Engineer: What is the target?

Analyst: It is an alphaproteobacterial protein containing a tyrosine-specific phosphatase domain. The site is mostly helical, with nonpolar patches among charged residues.

Engineer: The target sequence is: MTTLWERVLKLDAVHNFRDYGGWRAADGARVATGRLFRSAHHAHATEGDVERIGRLGILTVTDLRHPEEQREEPSAWIGKLAFGVIEEPEEDQGVKGEAPHIAAFRNSDFSPQSMRAFMITHYGEMPYDPRHVAMFRRYFDALASQDGGILIHCAAGKDRTGILAALTHHVLGVHSDDALEDYLLSNEAGNIAKRLPRLRRNMEKRYNRVIAEEAMHALLTVEEAYIARCWAALGEKSGSVDAYLTDMLGVDEGKRRLIREKLLS

The starting nanobody is: QVQLQESGGGLVQAGGSLRLSCAASGNTSSINYMGWYRQAPGKEREFVAGIYGDVPFYADSVKGRFTISRDNAKNTVYLQMNSLKPEDTAVYYCAAFRVLKDYLYWGQGTQVTVSS

Modelled complex:
């Protein structure tokens, strides 16, 4: 069995970059490696990082970030690597100029408890946000139709990306304990200690507040309870994960079978 | 298979308290999340509170008034509801599943009525 550390590609300035294939699936099958990549954003990717990413056989990048995030931190590979790009459609733009989590933080006391409460609420909402639904639909269409690699990312590669990776694992028949293990790897692969001081300063400046290190740490980690809240929302609103995939994402049994044929060996 | 049995519902005046219980029986090792949901007449079912292991989380509308807790020895979760409002009137449902698993178990519901 591949160890968790062997999945991580140690890039210079792109954090949380890893292969989310290679897990065992149902009926003795295994998810292909070299096909499913996830990461944090690429705004600070070095020339060496861009070269390494360019060698992975990736055809399509799914950028799950809000347009404000994309404008503030554009990916360094633009103009250097040729990818198909899945990103938020123009007509589905949300509140003008601002990502929803930024608006929510204006009224926060920035305690660790408030950060965890925000994360719980957010995970219950993310799979039904029309922006995410639109991008998730296109992502699964790409998985069903292409033979090369795909890369999914958001800002930190842990939350929006983690949900999509877990949905992909579900479609592929990866055991729930293994899918959870891959989700939690963001706490080790996310390079939190190195990133925390700069992110803390940026948030303190943006919100004109003093923010404790413990609150920043709570915001930068993932917990089992977060993805559990997401799964609860899928059951509550759609009846099952398969119903969510079919009814919200257009990933019916036929499409799930095509995806398994392309990615299981 | 898991069966969930709610109890503790009833009629209470605004400002009062109730404690709901949900006992899980059957193959309880197959679940690690339990939660409370509610549905008022003419409304969609909404999340109230959940607990994963010993980590609780709450909907904003009940935060500070409701407390979820778990007795692992009895496979039972509790919802302590304080400072009840007429808006809290609903059928309260217990639900359970194993995280990232496609199983979801529901109880039959228990009515909570808060009179003004």
């Amino acid at each position: 069995m591949t160890t968790l550390w062997e999945r991580v590609l140690k890039l210079d300035a792109v954090h949380n970059f890893r292969d989310y294939g290679g897990w065992r699936a149902a009926d003795g099958a295994r998810v292909a490696t070299g096909r499913l990549f996830r990461s944090a954003h690429h705004a600070h990717a070095t020339e060496g990082d861009v070269e390494r990413i360019g060698r992975l056989g990736i055809l399509t990048v799914t950028d799950l970030r809000h347009p404000e995030e994309q404008r503030e931190e554009p990916s360094a590979w633009i103009g250097k690597l040729a990818f198909g790009v899945i990103e938020e459609p123009e007509e589905d733009q949300g509140v003008k100029g601002e990502a929803p989590h930024i608006a929510a933080f204006r009224n926060s006391d920035f305690s660790p408890q408030s950060m965890r409460a925000f994360m719980i609420t957010h995970y219950g909402e993310m799979p039904y946000d029309p922006r995410h639904v639109a991008m998730f639909r296109r992502y699964f269409d790409a998985l069903a139709s292409q033979d090369g690699g795909i890369l999914i990312h958001c800002a930190a590669g842990k939350d929006r990306t983690g949900i999509l990776a877990a949905l992909t694992h579900h479609v592929l028949g990866v055991h729930s304990d293994d899918a959870l293990e891959d989700y939690l790897l963001s706490n080790e692969a996310g390079n939190i200690a190195k990133r925390l001081p700069r992110l803390r300063r940026n948030m303190e400046k943006r919100y004109n507040r003093v923010i404790a290190e413990e609150a920043m740490h709570a915001l930068l980690t993932v917990e089992e309870a977060y993805i559990a809240r997401c799964w609860a929302a899928l059951g509550e609103k759609s009846g099952s994960v398969d119903a969510y995939l079919t009814d919200m994402l257009g990933v019916d049994e036929g499409k799930r079978r095509l995806i398994r044929e392309k990615l299981l060996s | 298979q898991v069966q969930l049995q709610e109890s503790g519902g009833g009629l209470v005046q605004a400002g009062g308290s109730l404690r709901l219980s949900c006992a899980a029986s059957g193959n309880t090792s197959s679940i690690n999340y339990m939660g409370w949901y509610r549905q008022a007449p003419g409304k969609e079912r909404e999340f109230v509170a959940g607990i994963y292991g010993d980590v609780p989380f709450y909907a904003d509308s009940v935060k500070g008034r409701f407390t979820i807790s778990r007795d692992n020895a009895k496979n039972t979760v509790y919802l302590q509801m304080n400072s009840l409002k007429p808006e809290d009137t609903a059928v309260y449902y217990c639900a359970a599943f194993r995280v990232l698993k496609d199983y979801l178990y529901w109880g039959q519901g228990t009515q909570v009525t808060v009179s003004s």

Analyst: Numbering runs sequentially along each chain, with no antibody scheme. All structures and binding effects here are computed, not measured. Each variant is compared with the parent sequence, the best design so far.

Engineer: With glutamate in place of the binder's Tyr33, in CDR1, does it bind more tightly?

Analyst: No, far less tightly, by prediction. Tyr33 rests against target Ala232, and the variant has no reliable pose. A charge may be a poor substitute for that nonpolar contact here.

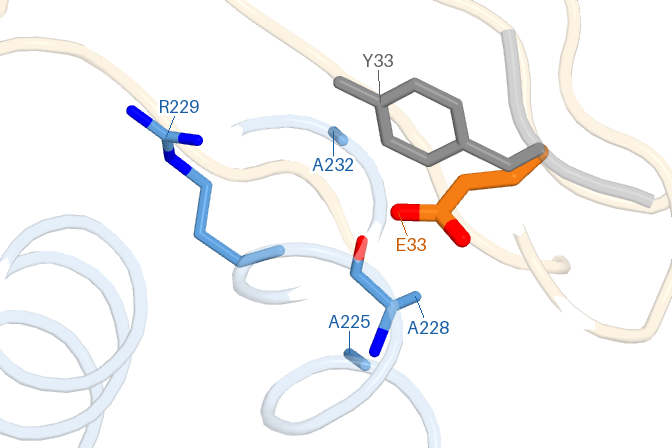
Glutamate (orange) in place of Tyr33 (gray), overlaid on the parent pose near target Arg229 and Ala232 (blue). Only one of the repeated predictions is pictured each time, with dashes for its possible hydrogen bonds; the text follows the consensus of the predictions, so the two can differ.

Engineer: How does binding shift with methionine in place of Phe57, asparagine of Phe97, leucine of Asp102 and methionine of Leu104?

Analyst: Predicted binding shifts sharply downward, leaving the pose uncertain. In the parent, Phe57 of CDR2 covers target Ile120, Ala225 and Arg229. In CDR3, Phe97 meets target Trp231 and Ala232, Asp102 hydrogen-bonds to Val241's backbone, and Leu104 touches Gly235. Losing both rings may matter, but no replacement is isolated.

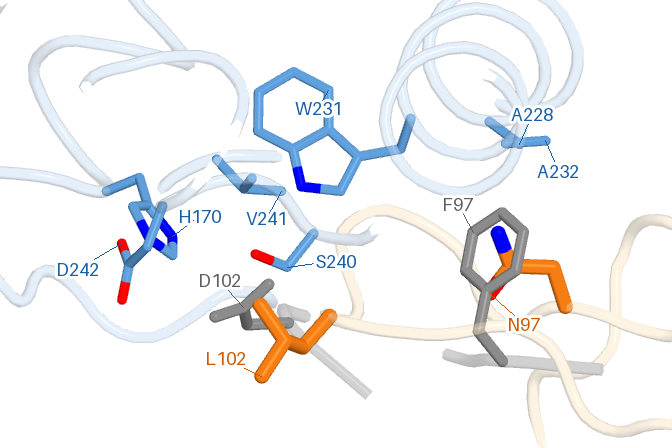
Leucine at 102 and asparagine at 97, with target His170, Trp231 and Val241.

Engineer: How would glutamate in place of Tyr33, leucine of Phe97 and leucine of Asp102 change the interaction?

Analyst: It would weaken greatly in the model, with no dependable pose. The glutamate alone already does that, so this says little about either leucine.

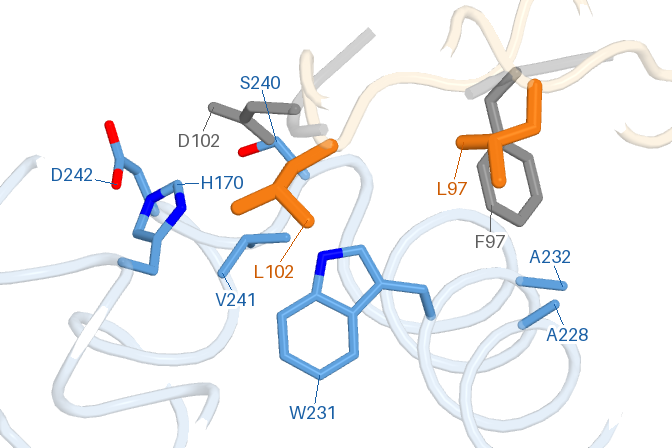
Leucines at 102 and 97, overlaid on the parent pose near target Trp231 and Val241.

Engineer: Would isoleucine in place of Tyr52, tryptophan of Val55 and asparagine of Leu100 hurt binding?

Analyst: Yes, it's predicted to hurt badly, and no clear pose emerges. Tyr52 hydrogen-bonds to target Glu224, which isoleucine's side chain cannot do, and Val55 touches Ala225. Leu100 nestles among target Ala179, Leu180, Ile227 and Trp231, probably unwelcoming neighbors for polar asparagine.

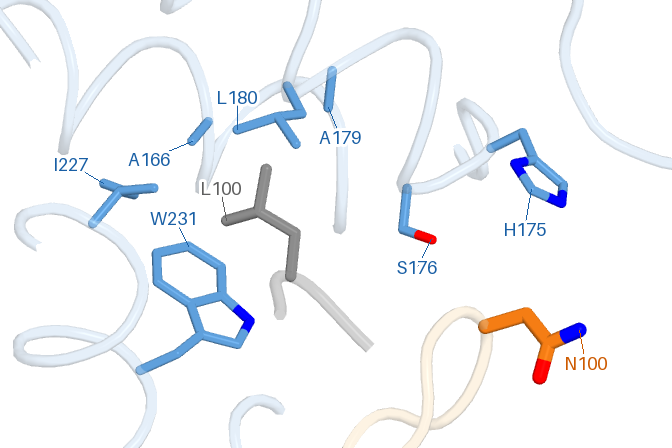
Asparagine at 100, overlaid on the parent pose near target Leu180, Ile227 and Trp231.

Engineer: Does tyrosine in place of Asp102 give tighter binding?

Analyst: No, predicted binding is weaker. Tyrosine keeps contact with target His170 and removes a like charge near Asp242, but loses the hydrogen bond to Val241's backbone. That bond seems worth more in this parent.

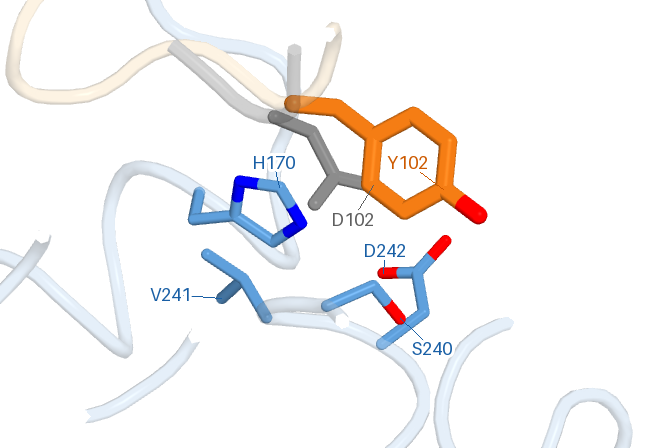
Tyrosine at 102, with target His170, Val241 and Asp242.

Engineer: How does binding shift with asparagine in place of Tyr33, isoleucine of Phe57 and phenylalanine of Lys101?

Analyst: It shifts downward in the prediction. The binder repositions: Asn33 loses target Ala232, Ile57 trades Ala225 and Arg229 for Ala117, and Phe101 only grazes Trp231. Binder Tyr52 also loses its bond to target Glu224, and new bonds elsewhere apparently don't compensate.

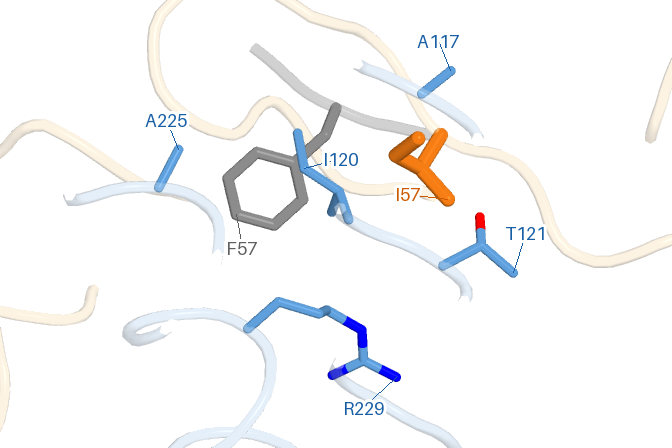
Isoleucine at 57, with target Ala117, Ile120 and Arg229.

Engineer: How would lysine in place of Asn32, leucine of Phe97 and leucine of Val99 change the interaction?

Analyst: It would strengthen greatly, as modelled, and this becomes the parent sequence. Asn32 has no lasting contact, whereas Lys32 forms a salt bridge with target Glu224. Leu97 adds target Ala228 to Trp231 and Ala232, and Leu99 extends beyond Ile227 and Ala228 to Leu180 and Glu224. Fuller packing and the new charge pair plausibly share the credit, although binder Arg98 loses its bridge to target Asp177.

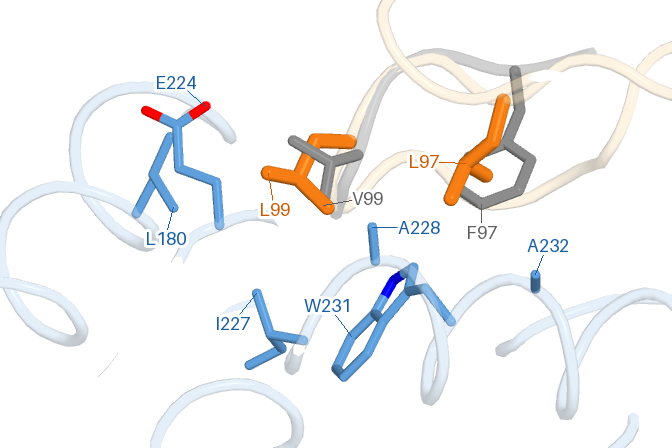
Leucines at 99 and 97, with target Leu180, Ala228 and Trp231.

Engineer: Would tyrosine in place of Leu97, valine of Leu99, isoleucine of Leu100 and glycine of Asp102 hurt?

Analyst: Yes, severely, according to the prediction, which finds no trustworthy pose. This reshapes the leucines lying around target Ile227 and Trp231 and removes the side chain bonding to Val241's backbone. Any of these could be responsible.

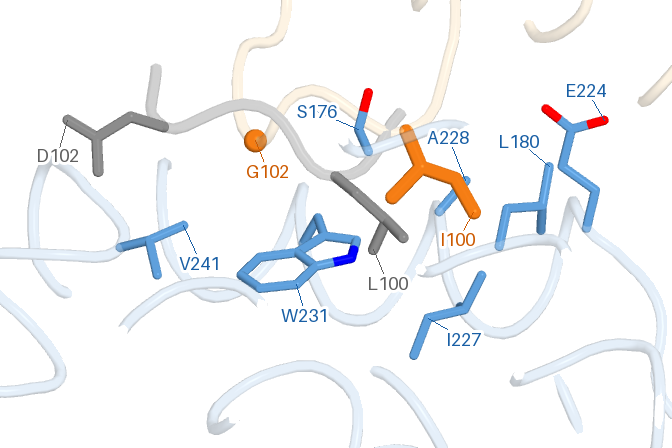
Isoleucine at 100 and glycine at 102, with target Ile227, Trp231 and Val241.

Engineer: Is binding tighter with aspartate in place of Tyr33, leucine of Phe57, phenylalanine of Leu100 and arginine of Leu104?

Analyst: No, it is expected to be weaker. Phe100 keeps the leucine's contacts and adds target Ala166, and Arg104 bonds to Ala232's backbone. However, Asp33 loses target Ala232, Leu57 loses Ile120, and Arg104 leaves Gly235 and Glu236. Target Glu224 also loses its bonds to binder Lys32 and Tyr52. The losses seem to dominate.

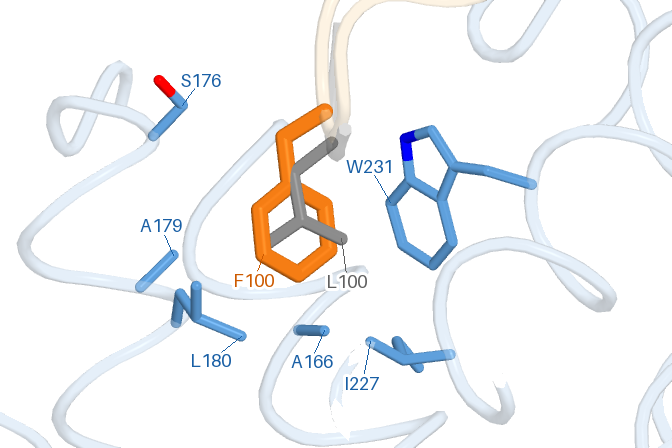
Phenylalanine at 100, with target Ala166, Leu180 and Trp231.

Engineer: How does binding shift with just leucine in place of Asp102?

Analyst: It shifts far downward in the model, without a credible pose. Asp102 hydrogen-bonds to the backbone of target Val241 and Asp242. Leucine's side chain cannot, suggesting this parent depends on that anchor.

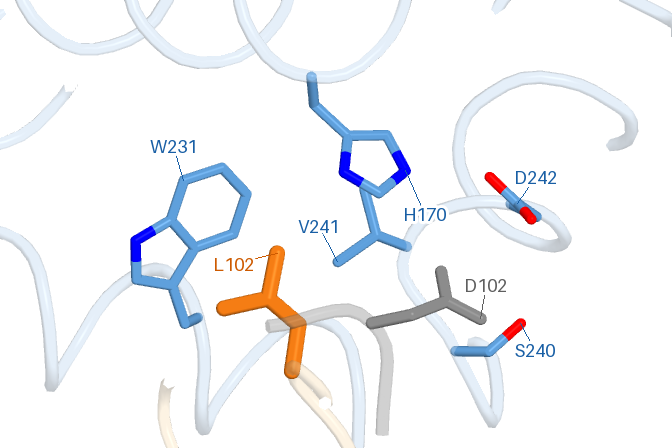
Leucine at 102, with target His170, Val241 and Asp242.

Engineer: How would phenylalanine in place of Tyr52, methionine of Phe57 and lysine of Leu100 change the interaction?

Analyst: The predicted interaction would weaken drastically, with the pose unresolved. The hydroxyl that bonds to target Glu224 goes, as does the ring against Ile120 and Arg229. Lysine would also bring a charge into the nonpolar patch around target Leu180, which is probably costly.

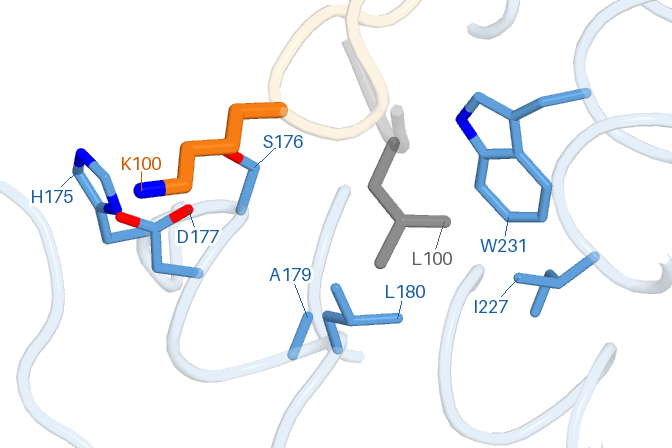
Lysine at 100, overlaid on the parent pose near target Leu180, Ile227 and Trp231.

Engineer: Would glutamate in place of Tyr33 hurt this parent?

Analyst: Yes, it's predicted to hurt greatly, again giving no reliable pose. The ring's contact with target Ala232 apparently still matters.

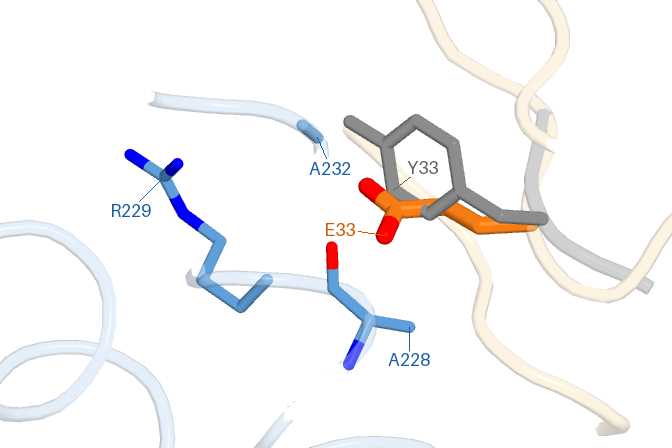
Glutamate at 33, overlaid on the parent pose near target Ala228, Arg229 and Ala232.

Engineer: Does valine in place of Tyr33, with arginine for Leu99, methionine for Leu100 and phenylalanine for Asp102, tighten binding?

Analyst: No, modelled binding is far weaker and the placement unclear. Arginine would put a charge beside target Leu180 and Ile227, while the ring on Ala232 and the side-chain bonds near Val241 disappear. Their separate effects are unknown.

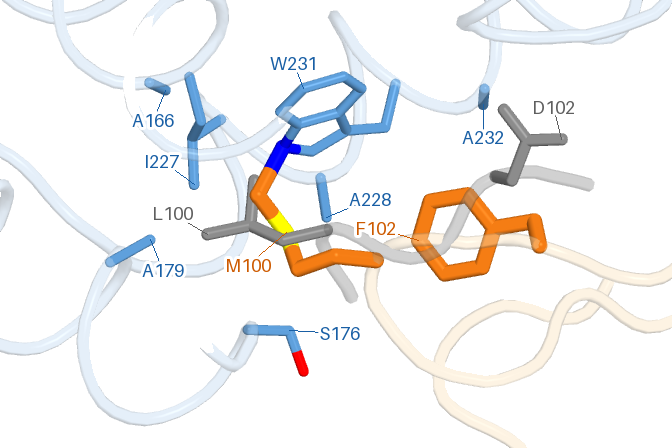
Methionine at 100 and phenylalanine at 102, with target Ala179, Ile227 and Trp231.

Engineer: How does binding shift with isoleucine in place of Thr28, in CDR1?

Analyst: Predicted binding shifts upward, so the parent sequence takes on Ile28. Neither residue touches the target consistently, so contacts don't explain the gain.

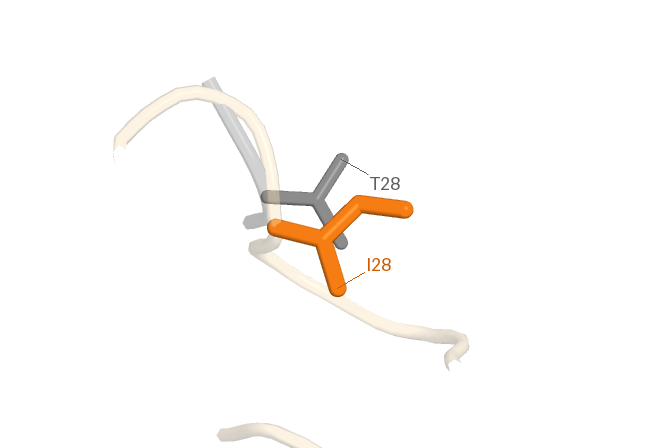
Isoleucine at 28, with no target residue close enough to draw.

Engineer: How would glutamate in place of Tyr33, isoleucine of Val55, aspartate of Arg98 and leucine of Asp102 change the interaction?

Analyst: It would strengthen in the prediction, and all four enter the parent sequence. Glu33 trades target Ala228 and Ala232 for a salt bridge with Arg229, and Ile55 adds Ile120 to its Arg116 contact. Leu102 gives up its hydrogen bonds and the like charge of target Asp242 to lie against Ser176, Trp231 and Val241. Position 98 makes no lasting contact either way. Binder Leu100 gains a backbone bond to target Ser176, while Lys32 loses its bridge.

Glu33 and Leu102 each hurt alone in earlier parents, and also together alongside Leu97, so their value seems to depend on the surrounding sequence.

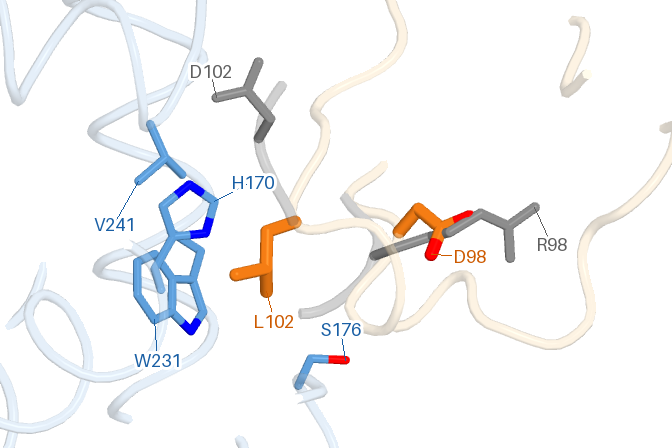
Leucine at 102 and aspartate at 98, with the old binder overlaid on the new pose near target Ser176, Trp231 and Val241.

Engineer: Would histidine in place of Tyr52, isoleucine of Pro56 and proline of Leu99 hurt?

Analyst: Yes, it's predicted to hurt a great deal. His52 still bonds to target Glu224 but loses Ala228, Pro99 only brushes both, and position 56 stays marginal beside Ala117. Thinner packing around target Ala228 is a plausible cause.

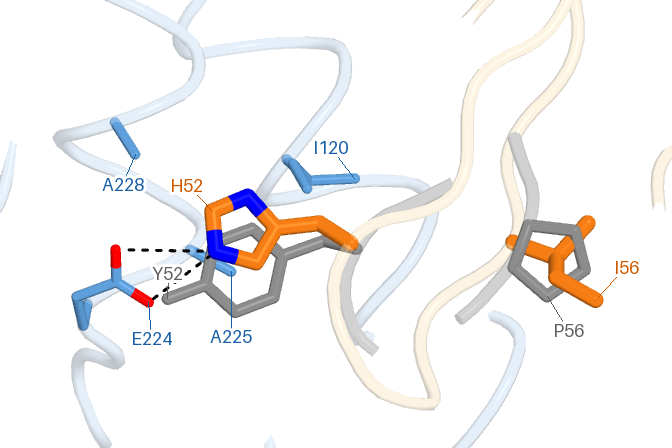
Histidine at 52 and isoleucine at 56, with target Glu224, Ala225 and Ala228.

Engineer: Does tyrosine in place of Leu102 give tighter binding?

Analyst: No, predicted binding is about as tight, so leucine stays. Tyrosine keeps target Ser176, Trp231 and Val241 and adds His170, while binder Ile55 loses target Ile120. This spot now seems to accept either bulky side chain.

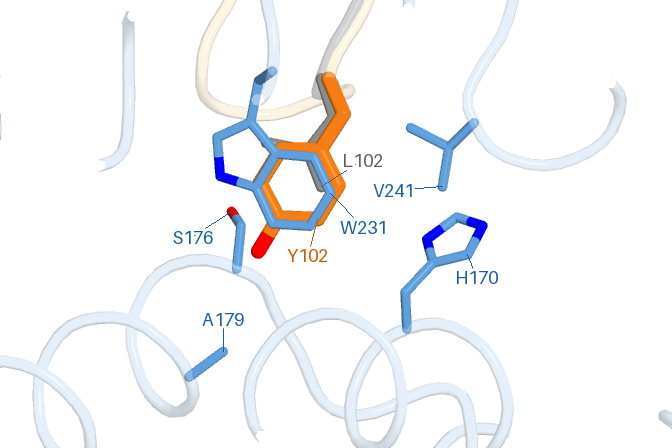
Tyrosine at 102, with target His170, Ser176, Trp231 and Val241.

Engineer: Which design is best overall?

Analyst: The one carrying Ile28, Lys32, Glu33, Ile55, Leu97, Asp98, Leu99 and Leu102. It is predicted to bind far better than the start, with a confidently modelled interface.

Its sequence is: QVQLQESGGGLVQAGGSLRLSCAASGNISSIKEMGWYRQAPGKEREFVAGIYGDIPFYADSVKGRFTISRDNAKNTVYLQMNSLKPEDTAVYYCAALDLLKLYLYWGQGTQVTVSS

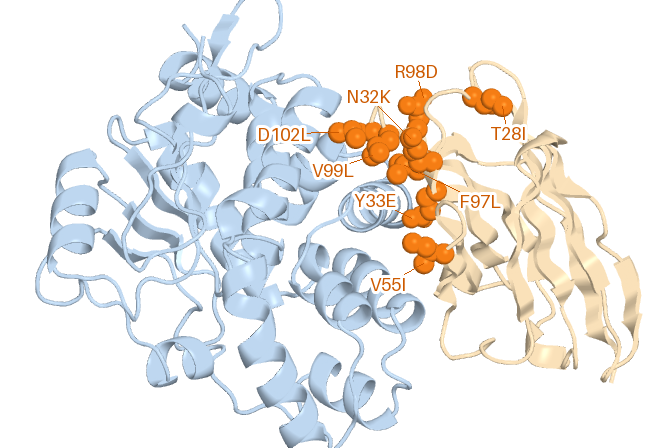
The final complex, with the target pale blue, the binder pale orange and changed side chains as orange spheres.

Engineer: What does this target want from a binder?

Analyst: The predictions favor nonpolar CDR3 side chains: leucines at 97, 99 and 104 along the target helix from Glu224 to Glu236, and Leu100 beside target Ser176. In CDR2, they favor Tyr52 bonding to target Glu224, with Ile55 and Phe57 covering Ile120. Framework Tyr37, Phe47 and Trp106 add contact with target Arg229 and Glu236.

Binder positions 33 and 102 depend on context. Tyrosine and aspartate suit the earlier parents, whereas the final background accommodates glutamate pairing with target Arg229, and leucine or tyrosine against Trp231 and Val241.

The predictions discourage polar or charged side chains at 99 and 100, and replacing Tyr52 or Phe57, though that evidence comes only from combined replacements.